Student: What surface does this nanobody cover on its target, a HEAT repeat domain-containing protein from Pseudomonadota?

The target: MSTLGEILDQLHDRAQVYQILAESGDLVLMSRLDQIAVETEADVREIALGAVRAFTASADAEAWVRLIGRIQDSQSPAGACLGEMITWSMKQ

The starting nanobody: QVQLQESGGGSVQPGGSLTLSCAASGYTDGIIPVGWFRQAPGKENEGVAAIVIDIDRKTYADSVKGRFTISRDNAKDTVYLRMNSLKPEDTAIYYCASARWDSSRGDLGGYWGQGTQVTVSS

Predicted structure:
């Protein structure tokens, strides 16, 4: 069972993206996503999917191991996974 | 908490080779990350190598590129780390880690093992 396949299935609408992230409690990231969506005239769902694709295509070993650790440590693993990918993507 | 099973550690001379194994389960569609990290005494954890199984994407830390190879046995859910040209600075406890969907919880699960010691000394 793929961890990322399940997340991708859940990204079919904007409300689902916010629900997943809200479960992680990262309100700063949610606010920043709203700001980016307004500034770029992009859907938050598209921003999240883009981050997942970029992470999958380009993340190094440190980033992957950190992602697994975030999932392990979190009470909201799917939110931690998505949040880490988005955070990583913003730094690239 | 589910843990992975590492094996293959041991002691070798500088320039030697070891192959580590990690039994990692995850049989369904999608992207499954498996990674190795290591911890040397007095140092922070360092990511060493990772494979994303469905797309067969492999990545390595700069310190091990050209010397270490990560791979997967297609017939079994086992990930290997072949370590060649070992140096004393590779001495560490090596852990494998993975993330998978856990159907019993309806959420992602993260797993890592107890670690296996690799010692490289003259």
């Amino acid at each position: 069972m793929s961890t990322l396949g399940e997340i991708l299935d859940q990204l079919h609408d904007r409300a689902q993206v916010y629900q997943i992230l809200a479960e992680s409690g990262d309100l700063v990231l949610m606010s920043r996503l709203d700001q980016i969506a307004v500034e770029t005239e992009a859907d938050v769902r598209e921003i999240a999917l883009g981050a997942v694709r970029a992470f999958t295509a380009s993340a190094d070993a440190e980033a992957w191991v950190r992602l697994i650790g975030r999932i392990q440590d979190s009470q909201s693993p799917a939110g931690a996974c998505l949040g880490e990918m988005i955070t990583w993507s913003m730094k690239q | 908490q589910v843990q992975l099973q590492e094996s293959g550690g041991g002691s070798v001379q500088p320039g030697g080779s070891l192959t580590l194994s990690c039994a990692a389960s995850g049989y369904t569609d999608g992207i499954i990350p498996v990674g190795w990290f290591r911890q040397a005494p007095g140092k922070e954890n360092e990511g060493v190598a990772a494979i994303v199984i469905d797309i067969d994407r492999k990545t390595y830390a700069d310190s091990v590129k050209g010397r270490f190879t990560i791979s997967r046995d297609n017939a079994k859910d086992t990930v290997y780390l072949r370590m060649n040209s070992l140096k004393p600075e590779d001495t560490a406890i090596y852990y494998c880690a993975s993330a998978r969907w856990d159907s019993s919880r309806g959420d992602l699960g993260g797993y890592w093992g107890q670690g296996t010691q690799v010692t490289v000394s003259s």

Tutor: A largely helical face, including the target's W64, V65, I68 and I71, plus its N-terminus. A structure prediction model supplies every structure and outcome here, so nothing is measured. Mutations are all in the binder, numbered sequentially along its chain.

Student: True or false: with L108→V and G110→R, predicted binding falls below that of the starting design.

Tutor: True, and the complex cannot be modelled confidently. In CDR3, L108 originally rests against the target's T3, I71, P77, A78 and C81, while G110 grazes I71 and Q72. Arginine may crowd that spot, but the two effects are inseparable here.

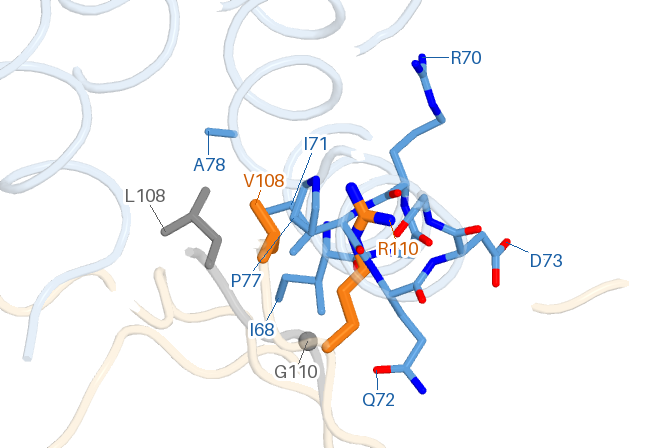
L108→V and G110→R overlaid on the earlier pose near target I71, Q72 and P77, with old side chains gray, new ones orange and target residues blue. Dashes in these pictures mark polar contacts in a single prediction; the text follows the consensus of the predictions, so the two can differ.

Student: Is predicted binding lower or higher after G26→L and W101→V?

Tutor: Lower, with no reliable pose. G26 in CDR1 has no stable contact, whereas W101 in CDR3 lies against the target's M1 and E6. Losing that broad ring could cost packing.

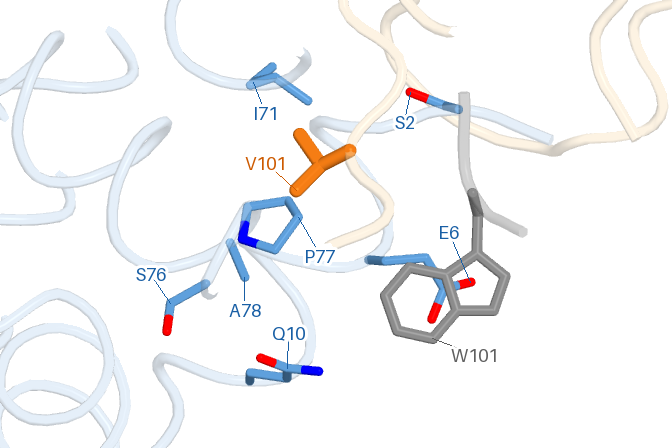
W101→V overlaid on the earlier pose near target S2, E6 and Q10.

Student: Is the mutant with I31→Y, G110→D and Y111→F a stronger binder in the model?

Tutor: No, weaker, and its placement is uncertain. I31 in CDR1 makes a backbone hydrogen bond with the target's T3 and touches L4; G110 and Y111 only brush the target. The contacts single out no cause.

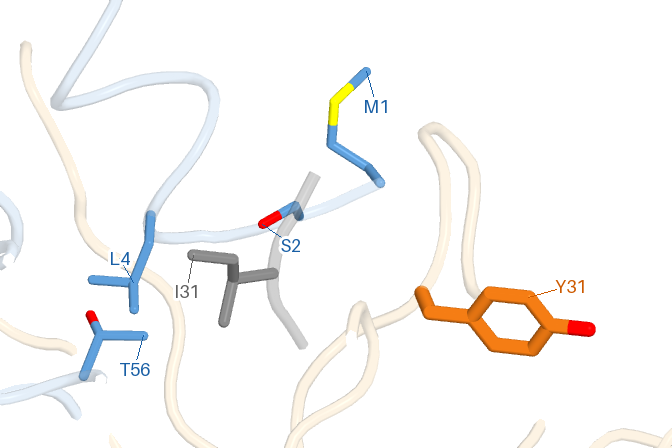
I31→Y overlaid on the earlier pose near target M1, S2 and L4.

Student: True or false: P33→A, G106→R and L108→V strengthen predicted binding.

Tutor: True, greatly, and this becomes the running best. In CDR1, A33 keeps proline's contact with the target's W64 but drops I68. In CDR3, R106 gains a backbone hydrogen bond to the target's Q10, and V108 retains I71, P77 and C81. The binder's I32 also reaches the target's I7 and W64, and its D54 bonds to T3's backbone. The credit is shared, though valine at 108 is evidently tolerated in this company.

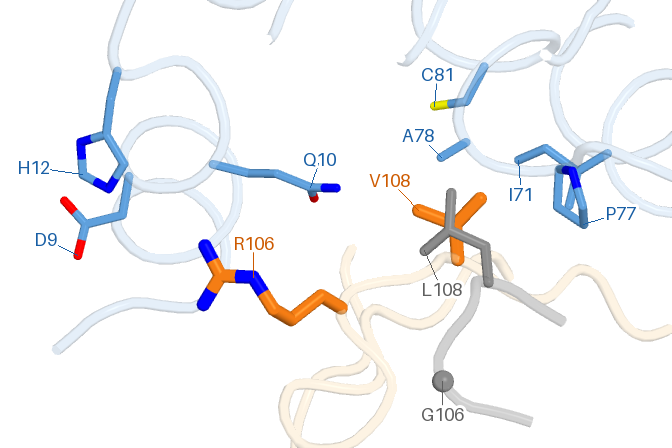
L108→V and G106→R near target Q10, I71, P77 and C81.

Student: Do A99→L and S103→P hurt or help predicted binding?

Tutor: They hurt. In CDR3, L99 adds the target's W64 to alanine's contact with I68, while P103 loses serine's faint touch on E6. The contacts don't explain the decline well.

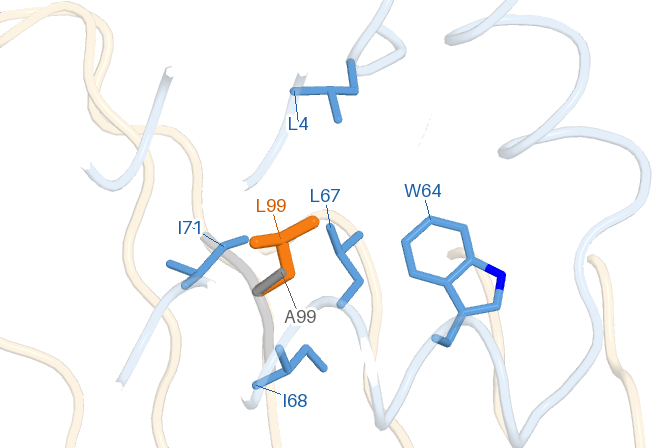
A99→L near target W64, L67 and I68.

Student: Is predicted binding preserved, improved or reduced following A33→P and D54→E?

Tutor: Sharply reduced, with no trustworthy pose. In the running best, A33 meets the target's W64, and D54 in CDR2 hydrogen-bonds to the backbone of T3 and L4. Restoring proline may constrain CDR1, and longer glutamate may shift those bonds.

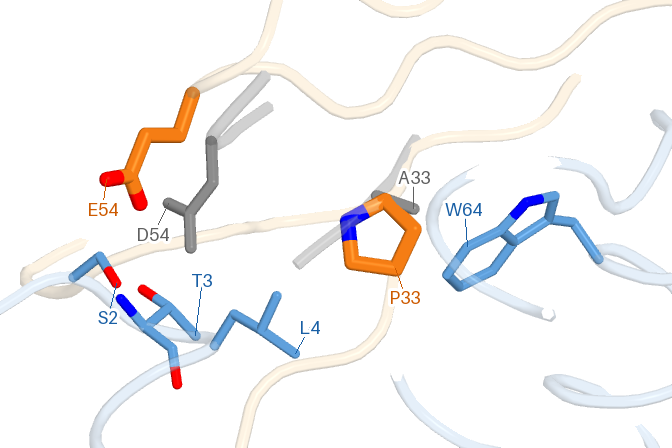
D54→E and A33→P overlaid on the earlier pose near target T3, L4 and W64.

Student: True or false: with I55→V and G109→V, the binder is no longer expected to match the running best.

Tutor: True, it is predicted to bind less well. Position 55 in CDR2 still touches the target's T56, and 109 still skims I71. However, the binder's I32 loses the target's I7, and R106 its bond to Q10, suggesting a small shift in the loops.

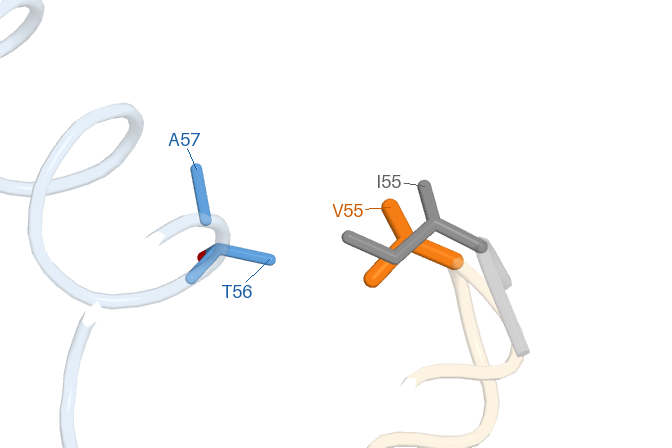
I55→V beside target T56 and A57.

Student: Is modelled binding lower or higher after A50→Y and R57→L?

Tutor: Much lower, and no pose is convincing. Both are in CDR2. A50 sits against the target's A61 and W64, where tyrosine may not fit. R57 hydrogen-bonds to the target's backbone from T56 to A59, which a leucine side chain cannot do.

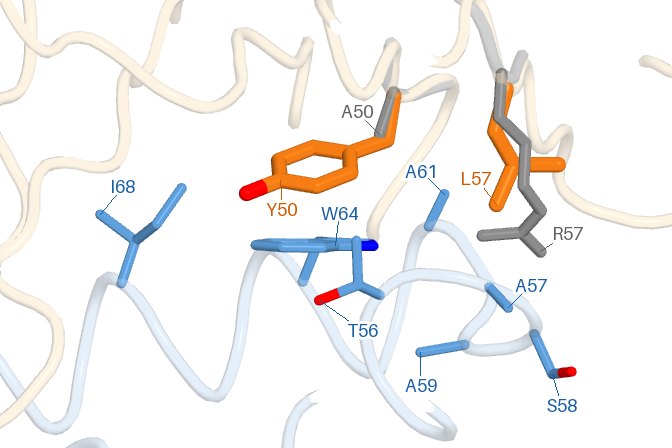
R57→L and A50→Y overlaid on the earlier pose near target T56 to A59, A61 and W64.

Student: Is the mutant with G30→N and R105→L predicted to bind more strongly than the running best?

Tutor: Yes, and it takes over. N30 in CDR1 loses glycine's slight contact with the target's T3. In CDR3, however, R105 has no steady partner, whereas L105 nestles against the target's L8, I20 and L82. The binder's W101 gains the target's T56, W64 and L67, while its I32 loses T3, I7 and W64. Burying hydrophobic CDR3 side chains plausibly outweighs those losses.

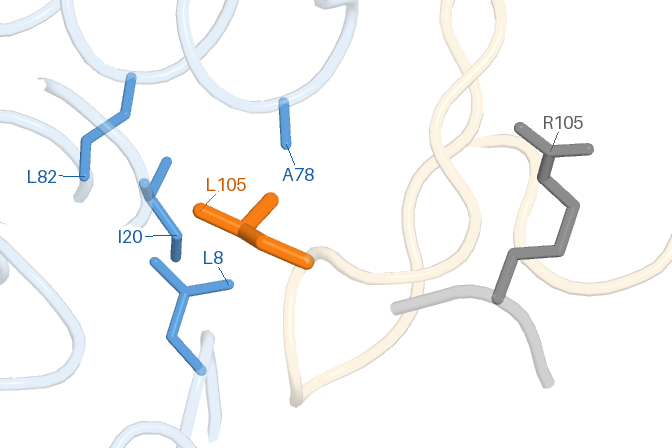
R105→L near target L8, I20 and L82, with the old binder overlaid on the new pose.

Student: True or false: S98→D and W101→P strengthen computed binding.

Tutor: False; it gets far weaker, and the pose becomes doubtful. S98 in CDR3 only grazes the target's I68, but W101 now spans T56, W64, L67, C81 and M85. Proline cannot fill that space, and aspartate brings charge near a nonpolar patch.

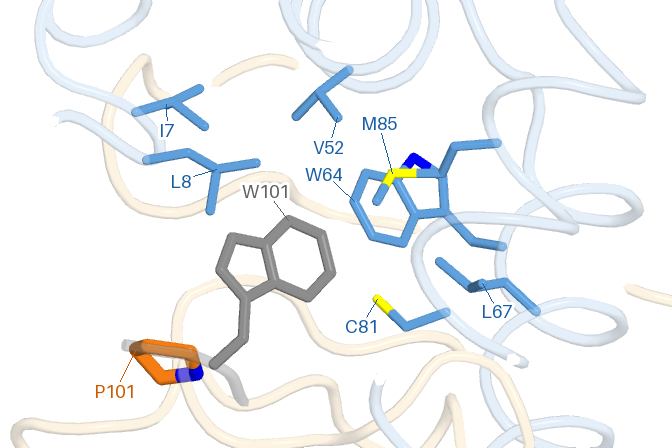
W101→P overlaid on the earlier pose near target W64, L67, C81 and M85.

Student: On the current running best, do A99→L and S103→P hurt or help predicted binding?

Tutor: They help, and both are carried forward. L99 keeps alanine's contact with the target's I68. P103 rests on E6, giving up serine's packing on L8 and Q10 and its hydrogen bonds to D9 and Q10. The binder's N30 now bonds to the target's T3, and I32 touches it again, while W101 leaves T56, W64 and L67. This same pair hurt earlier, so context matters: proline may suit the loop's arrangement once N30 and L105 are present.

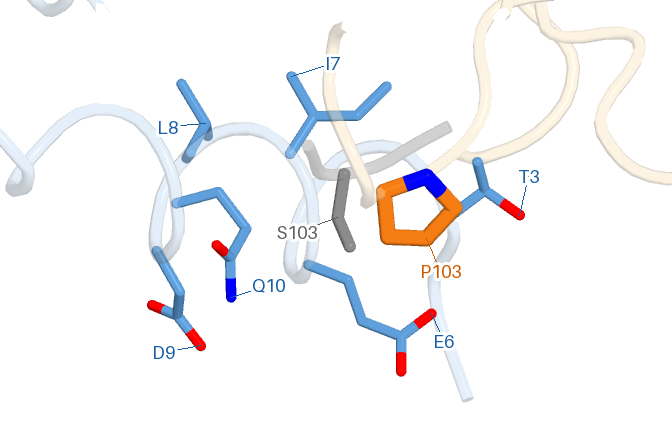
S103→P near target E6, L8, D9 and Q10.

Student: Is expected binding preserved, improved or reduced following D54→A, P103→Y and Y111→D?

Tutor: Greatly reduced. A54 forfeits aspartate's hydrogen bonds to the backbone of the target's T3 and L4. Y103 trades E6 for a glancing touch on Q10, and D111 loses tyrosine's light contacts with I68 and Q72. The binder's N30 also releases the target's T3, so a loosened hold on the N-terminus may contribute.

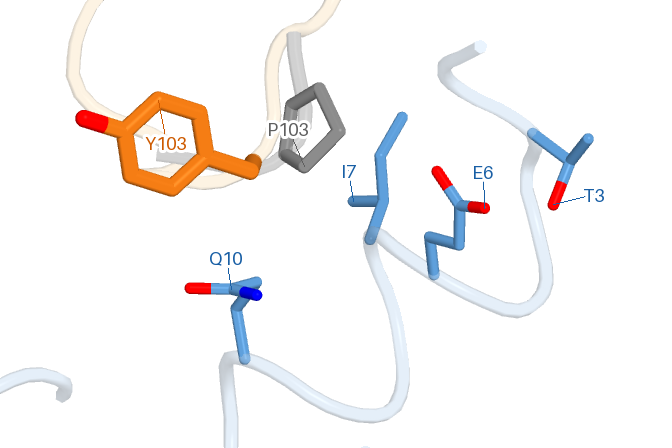
P103→Y near target E6, I7 and Q10.

Student: True or false: with A33→P and D107→T, predicted binding no longer matches the running best.

Tutor: True, by a wide margin, with no dependable pose. A33 lies on the target's W64, while D107 in CDR3 has no lasting contact. Both returns to proline accompany large drops, so it may suit the altered binder poorly, although the starting design accommodates it.

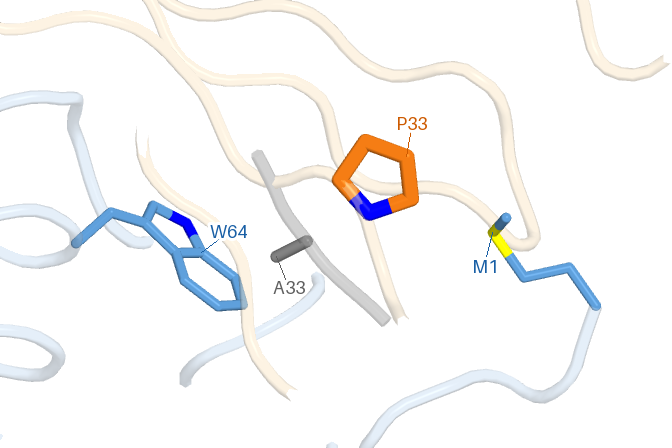
A33→P near target M1 and W64.

Student: Is predicted binding lower or higher after N30→D and V52→R?

Tutor: Far lower, and the docking is uncertain. N30 hydrogen-bonds to the target's T3, and aspartate lacks its donor group. The binder's V52, in CDR2, presses on the target's W64, probably a cramped place for a long, charged arginine.

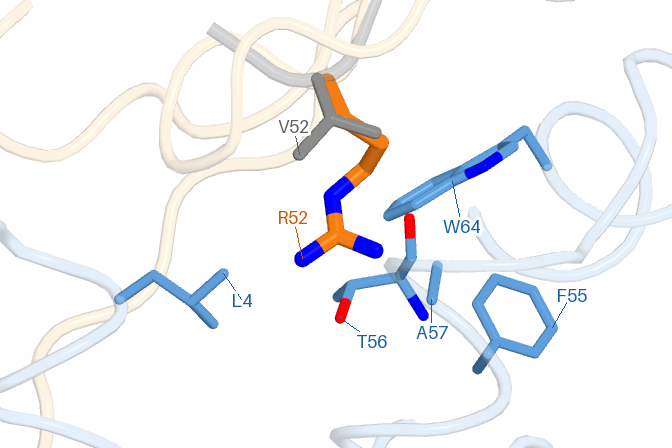
V52→R overlaid on the earlier pose near target L4, F55 and W64.

Student: Is the mutant with I55→M and L105→D a stronger binder in the model?

Tutor: No, weaker. M55 firms up isoleucine's light contacts with the target's L4 and T56 and adds A57. But D105 abandons leucine's partners I7, Q10, L11 and I20, and the binder's W101 loses the target's V52 and L82. A carboxylate likely suits that greasy patch poorly.

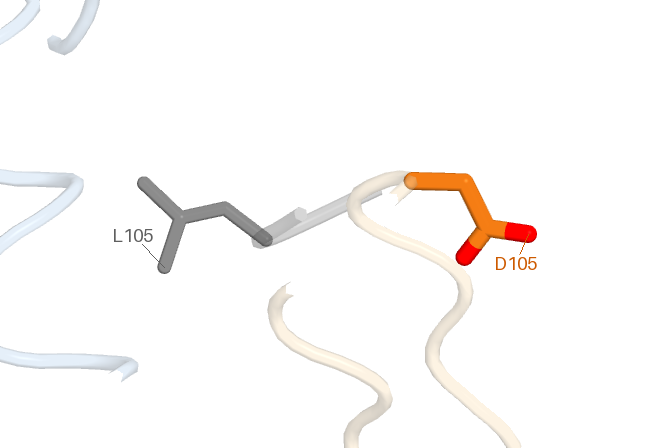
L105→D, with the old binder overlaid on the new pose and no target residue close enough to be drawn.

Student: True or false: D54→E, L99→A and L105→T strengthen predicted binding.

Tutor: False; it gets weaker. E54 hydrogen-bonds to the target's S2 and L4 but no longer T3, and A99 still touches I68. T105, like aspartate, makes no steady contact, and the binder's W101 again loses the target's V52. That repetition suggests 105 needs a larger nonpolar side chain.

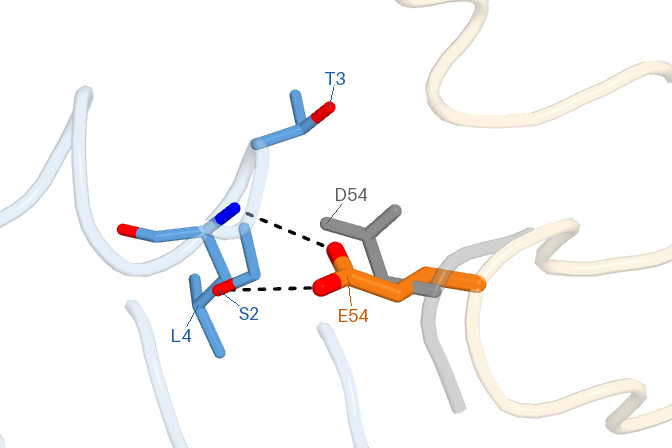
D54→E beside target S2, T3 and L4.

Student: Which design comes out best overall?

Tutor: The one carrying G30→N, P33→A, A99→L, S103→P, R105→L, G106→R and L108→V. It is predicted to bind far better than the start, with a confidently modelled interface.

Its sequence: QVQLQESGGGSVQPGGSLTLSCAASGYTDNIIAVGWFRQAPGKENEGVAAIVIDIDRKTYADSVKGRFTISRDNAKDTVYLRMNSLKPEDTAIYYCASLRWDPSLRDVGGYWGQGTQVTVSS

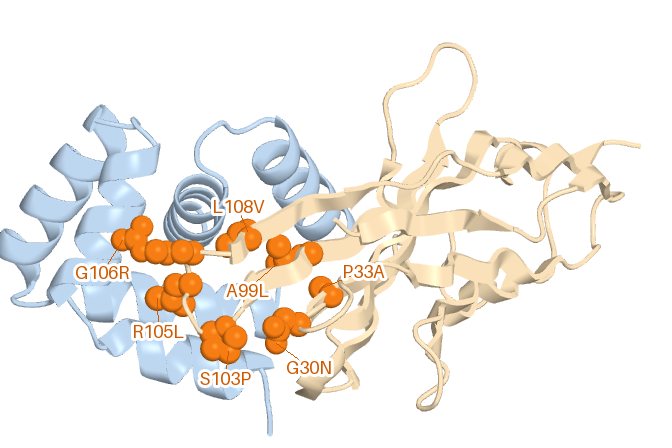
The whole final complex, target pale blue and binder pale orange, with side chains that differ from the start as orange spheres.

Student: What does this target want from a binder?

Tutor: The predictions favor hydrophobic packing from CDR3: a large aromatic at 101 against the target's I7, V52, C81, L82 and M85, leucine at 105 against I7, L11 and I20, and valine at 108 against I71, P77 and C81. They also favor compact nonpolar residues at binder positions 33, 50 and 52 around the target's W64.

Polar contacts complete the modelled interface. The binder's N30 and D54 hold the target's N-terminus, R57 bonds to its backbone from A57 to A59, and R106 forms a salt bridge with its E23.

The predictions argue against shrinking 101, making 105 polar, crowding 50 or 52, restoring proline at 33, or removing the hydrogen-bonding groups at 54 and 57. Each of these comes from mutations made in combination, so no single effect is isolated.